Substitutions in a minibinder against a bacterial type I restriction modification specificity protein

The target was a bacterial type I restriction modification DNA specificity domain-containing protein.

Target sequence: METKMQANEIELGAVITDIAAGPFGSNLKVSSFVDSGFPIIDGANLKGYKVTDNITKFVTEEKARSLHRSIAHRGDVVVTISGTVGQIAYIPEDSQYSEYLCSQRQFRATFDTSRVYVPYLVFYFHTYEGQHKILSFANQTGVPALAQPLKNFRQIRLRLPEFMEQRKIASVIEKINDKIEKNEAINHNLAA

Starting binder: MRPTPEELKERVFALAPPPDYGPEAHPEYADLVSPEEWRMSPEERLELAERLVDEFLAEEEAR

All structures and binding effects described here were predicted, not measured.

Trial 1 applied Pro18Asn, Val53Leu and Leu57Tyr to the starting binder, the initial reference. Pro18 made a backbone hydrogen bond to target Arg159, while Val53 and Leu57 covered the target helix from Val172 to Lys179. Benchmarked against the reference, the variant ranked far lower for predicted binding. No reliable complex emerged, possibly because larger side chains crowded that helix.

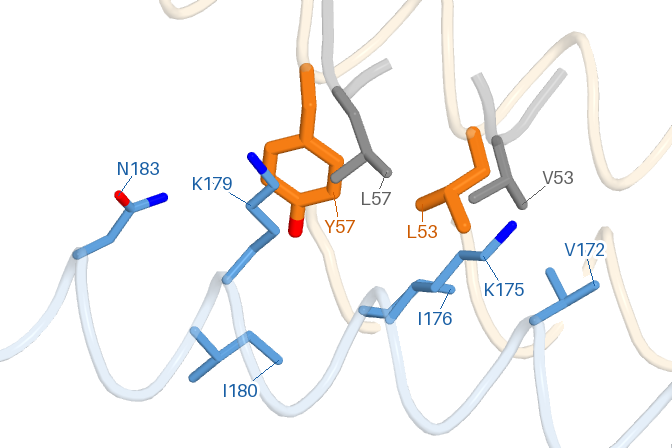
Val53Leu and Leu57Tyr near target Val172, Lys175, Ile176 and Lys179, with old side chains gray, new ones orange and target residues blue. Each close-up shows one of several predicted models, with close polar atoms joined by dashes; the text counts only contacts that most of the models share.

Trial 2 combined Phe13Asn and Glu60Ile. Phe13 occupied a patch formed by target Tyr120, Phe123, Tyr124, Thr127, Ile169 and Ile173, and Glu60 touched target Lys179. Predicted binding was severely impaired. The binder's placement became uncertain, plausibly because a small polar amide suited this largely hydrophobic patch poorly.

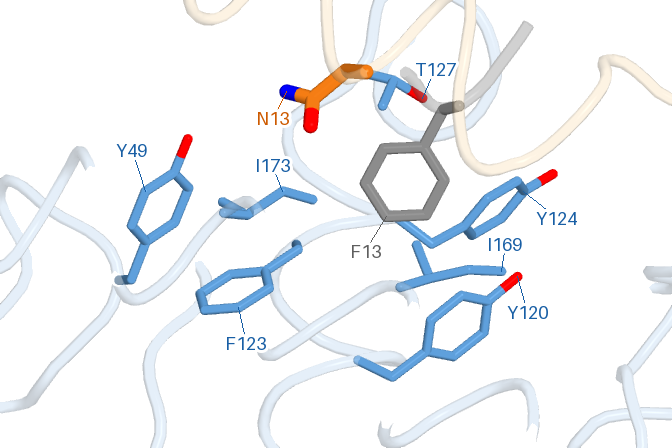
Phe13Asn among target Tyr120, Phe123, Tyr124 and Ile173.

Trial 3 introduced Glu10Val, Asp20Glu and Glu61Lys. Glu10 hydrogen-bonded to the backbone of target Tyr128, Asp20 formed a salt bridge with target Arg159, and Glu61 grazed target Lys179. Per the model, these substitutions probably lowered affinity sharply. Without a dependable structure, the cause remained unclear.

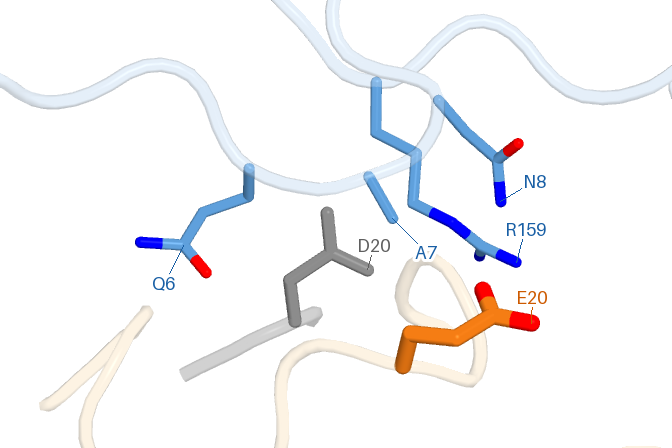
Asp20Glu, overlaid on the reference pose, near target Gln6 and Arg159.

Trial 4 paired Asp20Asn, at the Arg159 salt bridge, with Val53Phe, where valine met target Val172, Lys175 and Ile176. Predicted association was strongly disfavored relative to the reference. The complex could not be modelled with confidence; the lost charge or the added bulk may have been responsible.

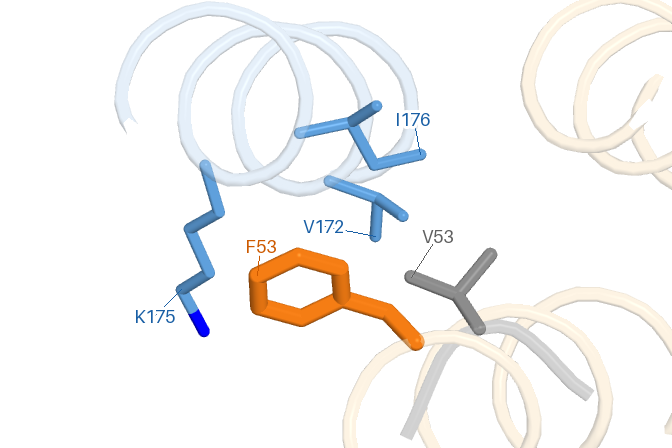
Val53Phe beside target Val172, Lys175 and Ile176.

Trial 5 tested Ala16Ile and Tyr29Gly. Ala16 touched target Ile169, and Tyr29 hydrogen-bonded to target Glu129. Against the reference, the variant ranked lower for computed binding. Ile16 gained no partner, Gly29 had no lasting contact, and the binder shifted, losing its backbone bond to target Arg159. Removing the tyrosine may have loosened the loop.

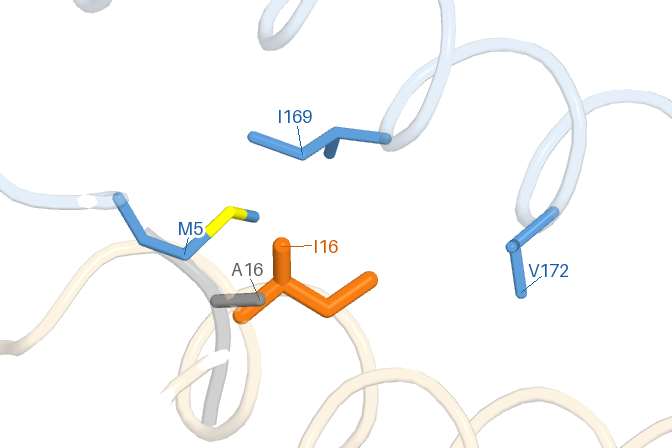
Ala16Ile near target Met5, Ile169 and Val172.

Trial 6 combined Phe13Trp, in the hydrophobic patch, with Leu46Val and Glu60Gln, at positions touching target Lys168 and Lys179, respectively. Modelled binding was impaired. All three kept their partners, but binder Glu10 lost target Thr127 and Tyr128, perhaps displaced by the larger ring nearby.

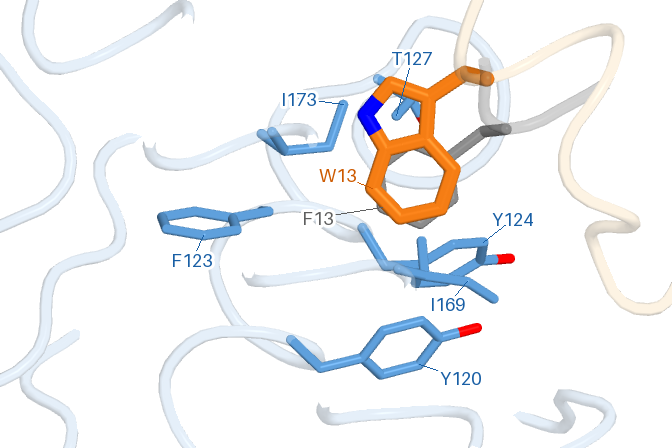
Phe13Trp against target Tyr120, Phe123, Tyr124 and Thr127.

Trial 7 altered the patch and the Lys168 contact with Phe13Gln and Leu46Met. According to the model, the pair probably reduced affinity greatly. No trustworthy binding mode appeared. Together with trial 2, this suggested that position 13 needed a nonpolar side chain, although neither trial isolated it.

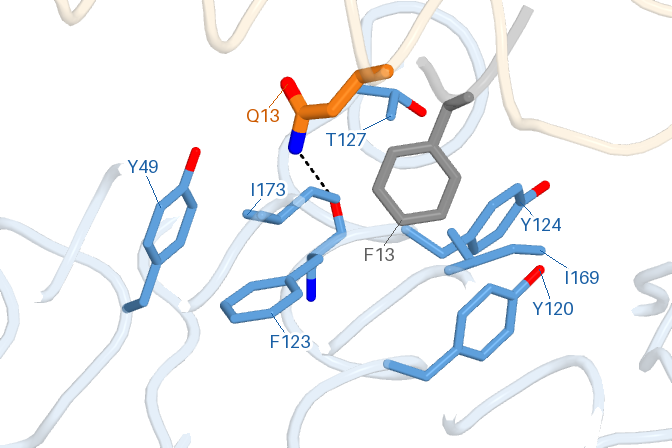
Phe13Gln among target Phe123, Tyr124, Thr127 and Ile173.

Trial 8 introduced Leu8Ile and Leu57Asn. Leu8 rested against target Ile176, and Leu57 against target Lys175 and Lys179. Computed association was disfavored relative to the reference. Ile8 kept its partner, while Asn57 still touched Lys179 and hydrogen-bonded to the Lys175 backbone. That bond may not have compensated for losing leucine's cover of the lysines' hydrocarbon stems.

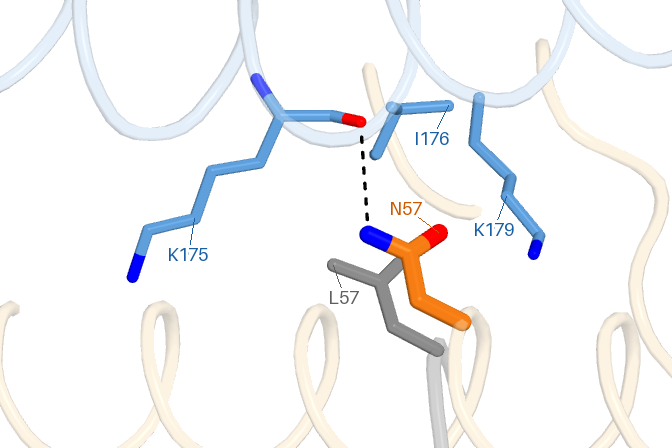
Leu57Asn beside target Lys175, Ile176 and Lys179.

Trial 9 combined Lys9Arg, Phe13Leu and Asp20Glu. Lys9 hydrogen-bonded to target Tyr49 and Asn177, Phe13 filled the hydrophobic patch, and Asp20 paired with target Arg159. The variant ranked higher for predicted binding and became the reference. In a shifted pose, Arg9 kept both hydrogen bonds and reached target Ile180, while Leu13 retained only target Phe123, Thr127 and Ile173. Glu20 formed a salt bridge with target Lys133 and hydrogen bonds with target Glu129 and Arg159, despite nearby like charges. The longer polar side chains may have suited the new pose, but Asp20Glu had also featured in trial 3, so its value likely depended on context.

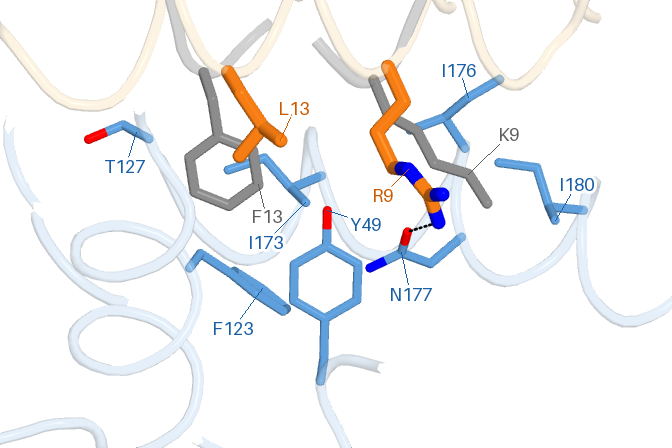
Phe13Leu and Lys9Arg, with the old binder overlaid on the new pose, near target Tyr49, Phe123, Ile173 and Asn177.

Trial 10 tested Glu20Ala and Pro42Phe. Glu20 held that polar network, whereas Pro42 had no consistent partner. Binding was predicted to be impaired. The binder moved, and Phe42 reached target Glu165 and Ile169, but Ala20 only brushed target Arg159. The lost network probably outweighed the new packing.

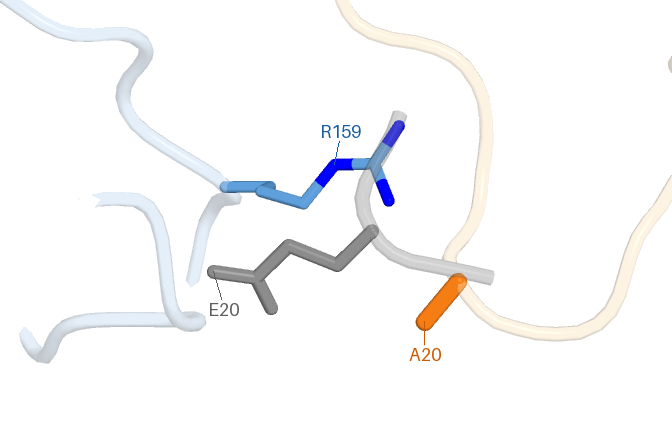
Glu20Ala, with the old binder overlaid on the new pose, near target Arg159.

Trial 11 paired Phe56Glu with Glu60Asp. Phe56 made no sustained target contact, and Glu60 formed a salt bridge with target Lys179. Per the model, affinity probably fell steeply. The binder could not be placed reliably. A charge at position 56 may have disturbed its own packing, or the shorter aspartate may have missed the lysine.

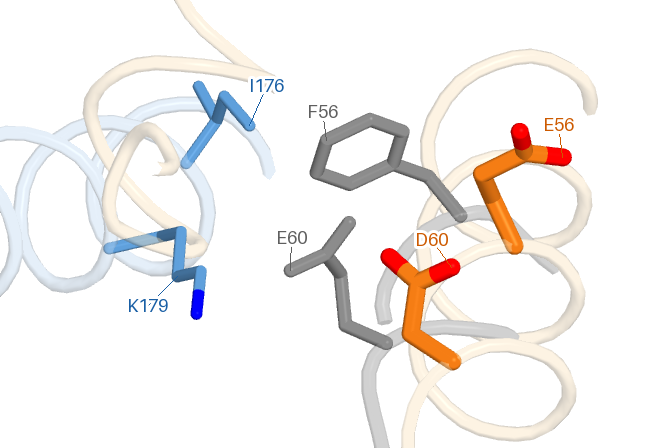
Phe56Glu and Glu60Asp, overlaid on the reference pose, near target Ile176 and Lys179.

Trial 12 introduced Pro17Phe and Trp38Tyr. Loop residue Pro17 now touched target Tyr120, Tyr124, Ile169 and Ile173, while Trp38 had no regular partner. Predicted association was favored over the reference, and both substitutions were retained. Phe17 added target Phe123 and Thr127, covering the patch once held by Phe13. Tyr38 stayed out of contact, making the new ring the likelier, though unisolated, contributor.

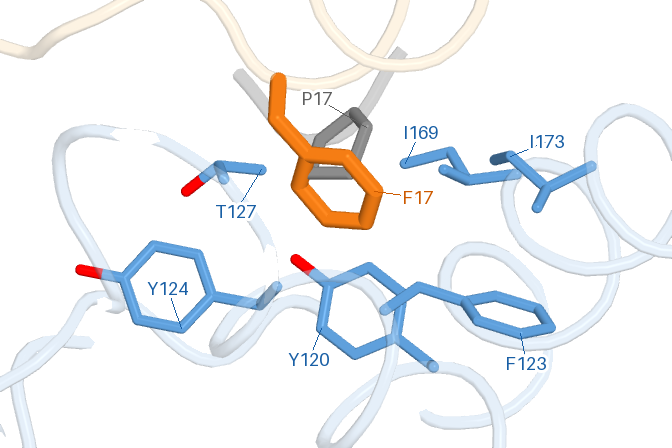
Pro17Phe among target Tyr120, Phe123, Tyr124 and Thr127.

Trial 13 combined Pro5Ala and His26Trp. Pro5 lay against target Ile180, and His26 skimmed target Glu129. The variant ranked above the reference for modelled binding and replaced it. Ala5 kept its contact, and Trp26 settled against target Thr127 and Tyr128. The broad indole ring plausibly extended the buried surface beside the patch.

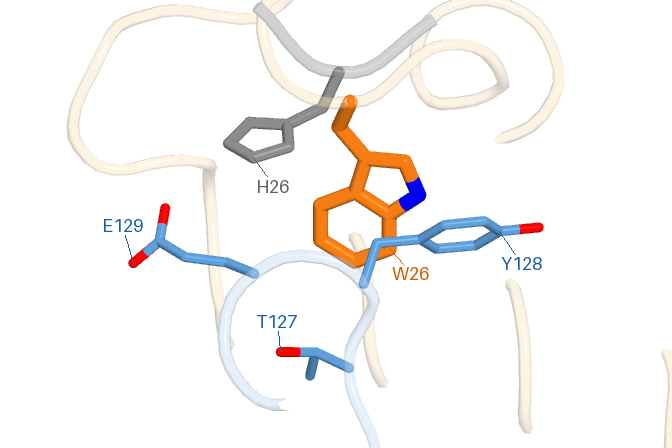
His26Trp beside target Thr127, Tyr128 and Glu129.

Trial 14 tested Arg9Trp, Glu50Phe and Asp54Tyr. Arg9 hydrogen-bonded to target Asn177, and both acids formed salt bridges with target Lys175. Computed binding was heavily impaired. Trp9 touched Asn177 without the hydrogen bond, while Phe50 and Tyr54 made only marginal contacts. The rings apparently could not replace the polar pairings.

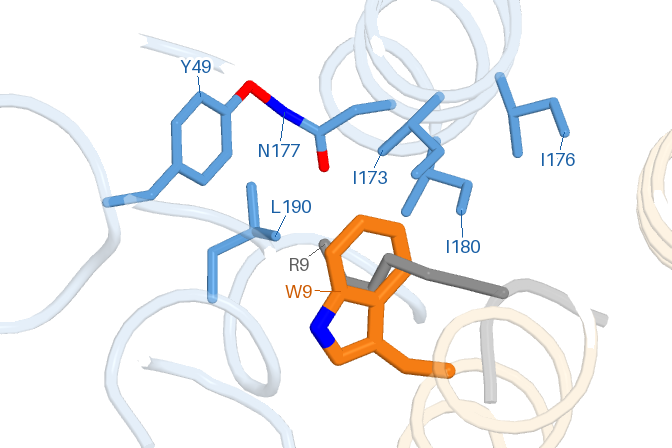
Arg9Trp near target Tyr49, Ile173, Asn177 and Ile180.

Trial 15 paired Phe17His, in the hydrophobic patch, with Leu57Asn, where leucine touched target Lys179. The model indicated that affinity probably decreased. The pose shifted, and His17 hydrogen-bonded to target Tyr120 and Arg159 but no longer reached target Phe123, Thr127 or Ile173. Asn57 bonded to the target backbone at Lys175 and Asn177. Again, hydrogen bonds seemed a poor exchange for nonpolar contact.

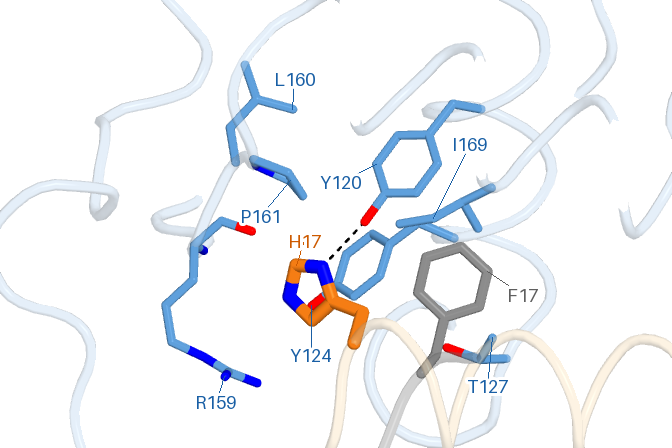
Phe17His near target Tyr120, Tyr124 and Arg159.

Trial 16 introduced Ala5Arg and Glu28Trp, at positions touching target Ile180 and Tyr128, respectively. Modelled association was strongly disfavored relative to the reference. No credible arrangement was found, so crowding by either large side chain remained only a possibility.

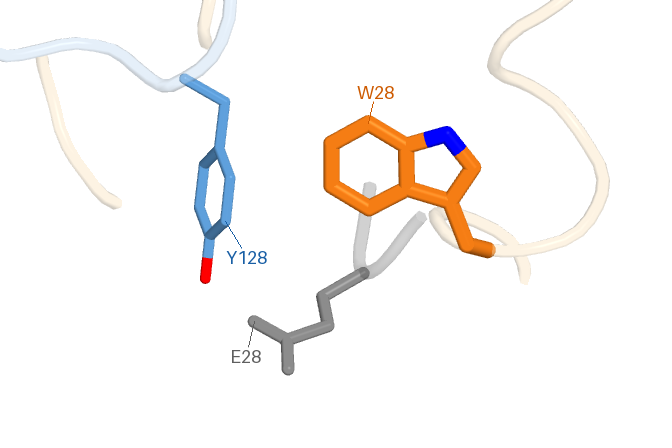
Glu28Trp, overlaid on the reference pose, beside target Tyr128.

Trial 17 combined Pro19Thr and Asp54Gln. Pro19 lightly touched target Glu129, and Asp54 formed a salt bridge with target Lys175. Benchmarked against the reference, the variant ranked lower for predicted binding. Thr19 met Glu129 and made a backbone hydrogen bond to target Arg159, but Gln54 disengaged and binder Glu50 also lost its bridge to Lys175. The loss of charge pairing probably dominated.

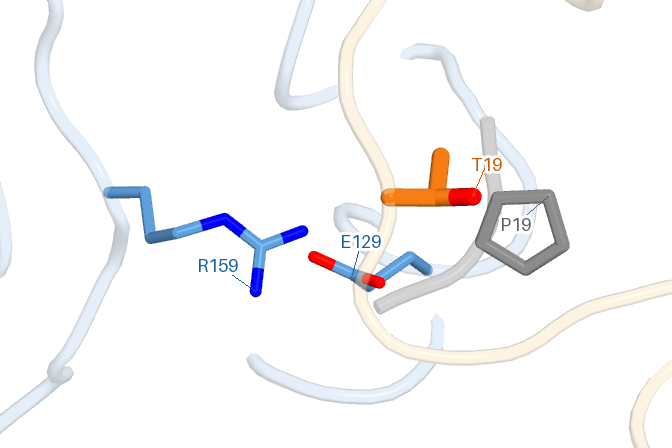
Pro19Thr near target Glu129 and Arg159.

Trial 18 tested Glu28Gln and Ala49Leu. Glu28 rested against target Tyr128, and Ala49 grazed target Val172. Predicted binding was roughly preserved, and the reference was kept. Gln28 maintained its contact, suggesting that charge mattered little there. Leu49 engaged Val172, but binder Leu46 and Glu50 lost that residue and Glu50 lost its salt bridge, possibly cancelling any gain.

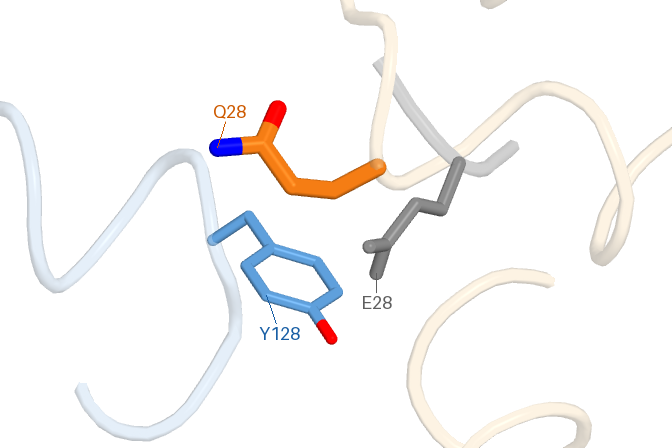
Glu28Gln beside target Tyr128.

The best design came from trial 13 and carried Pro5Ala, Lys9Arg, Phe13Leu, Pro17Phe, Asp20Glu, His26Trp and Trp38Tyr. It ranked far above the starting binder for predicted binding, with a confidently modelled interface.

Final binder: MRPTAEELRERVLALAFPPEYGPEAWPEYADLVSPEEYRMSPEERLELAERLVDEFLAEEEAR

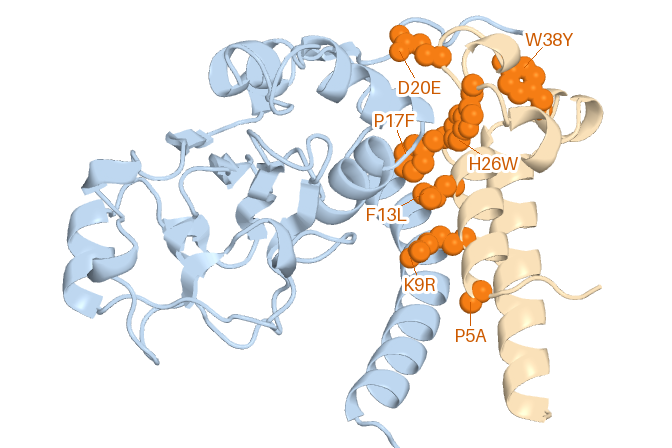
The final complex, with the target pale blue, the binder pale orange and side chains differing from the start as orange spheres.

The predictions favored hydrophobic coverage of the target patch around Tyr120, Phe123, Tyr124, Thr127 and Ile173, supplied by binder Leu13 and Phe17 and extended toward target Tyr128 by Trp26. Along the target helix spanning Lys168 to Ile180, they favored compact nonpolar side chains at binder positions 5, 8, 46, 53 and 57, with Phe56 against target Ile176. The preferred polar partners were binder Arg9 for target Asn177, Glu20 for target Lys133, Glu50 and Asp54 for target Lys175, and Glu60 for target Lys179. They disfavored variants with polar residues at 13, 17 or 57, extra bulk at 53, or uncharged replacements at 20, 54 or 60. Because every trial combined substitutions, these preferences for individual positions remained inferences.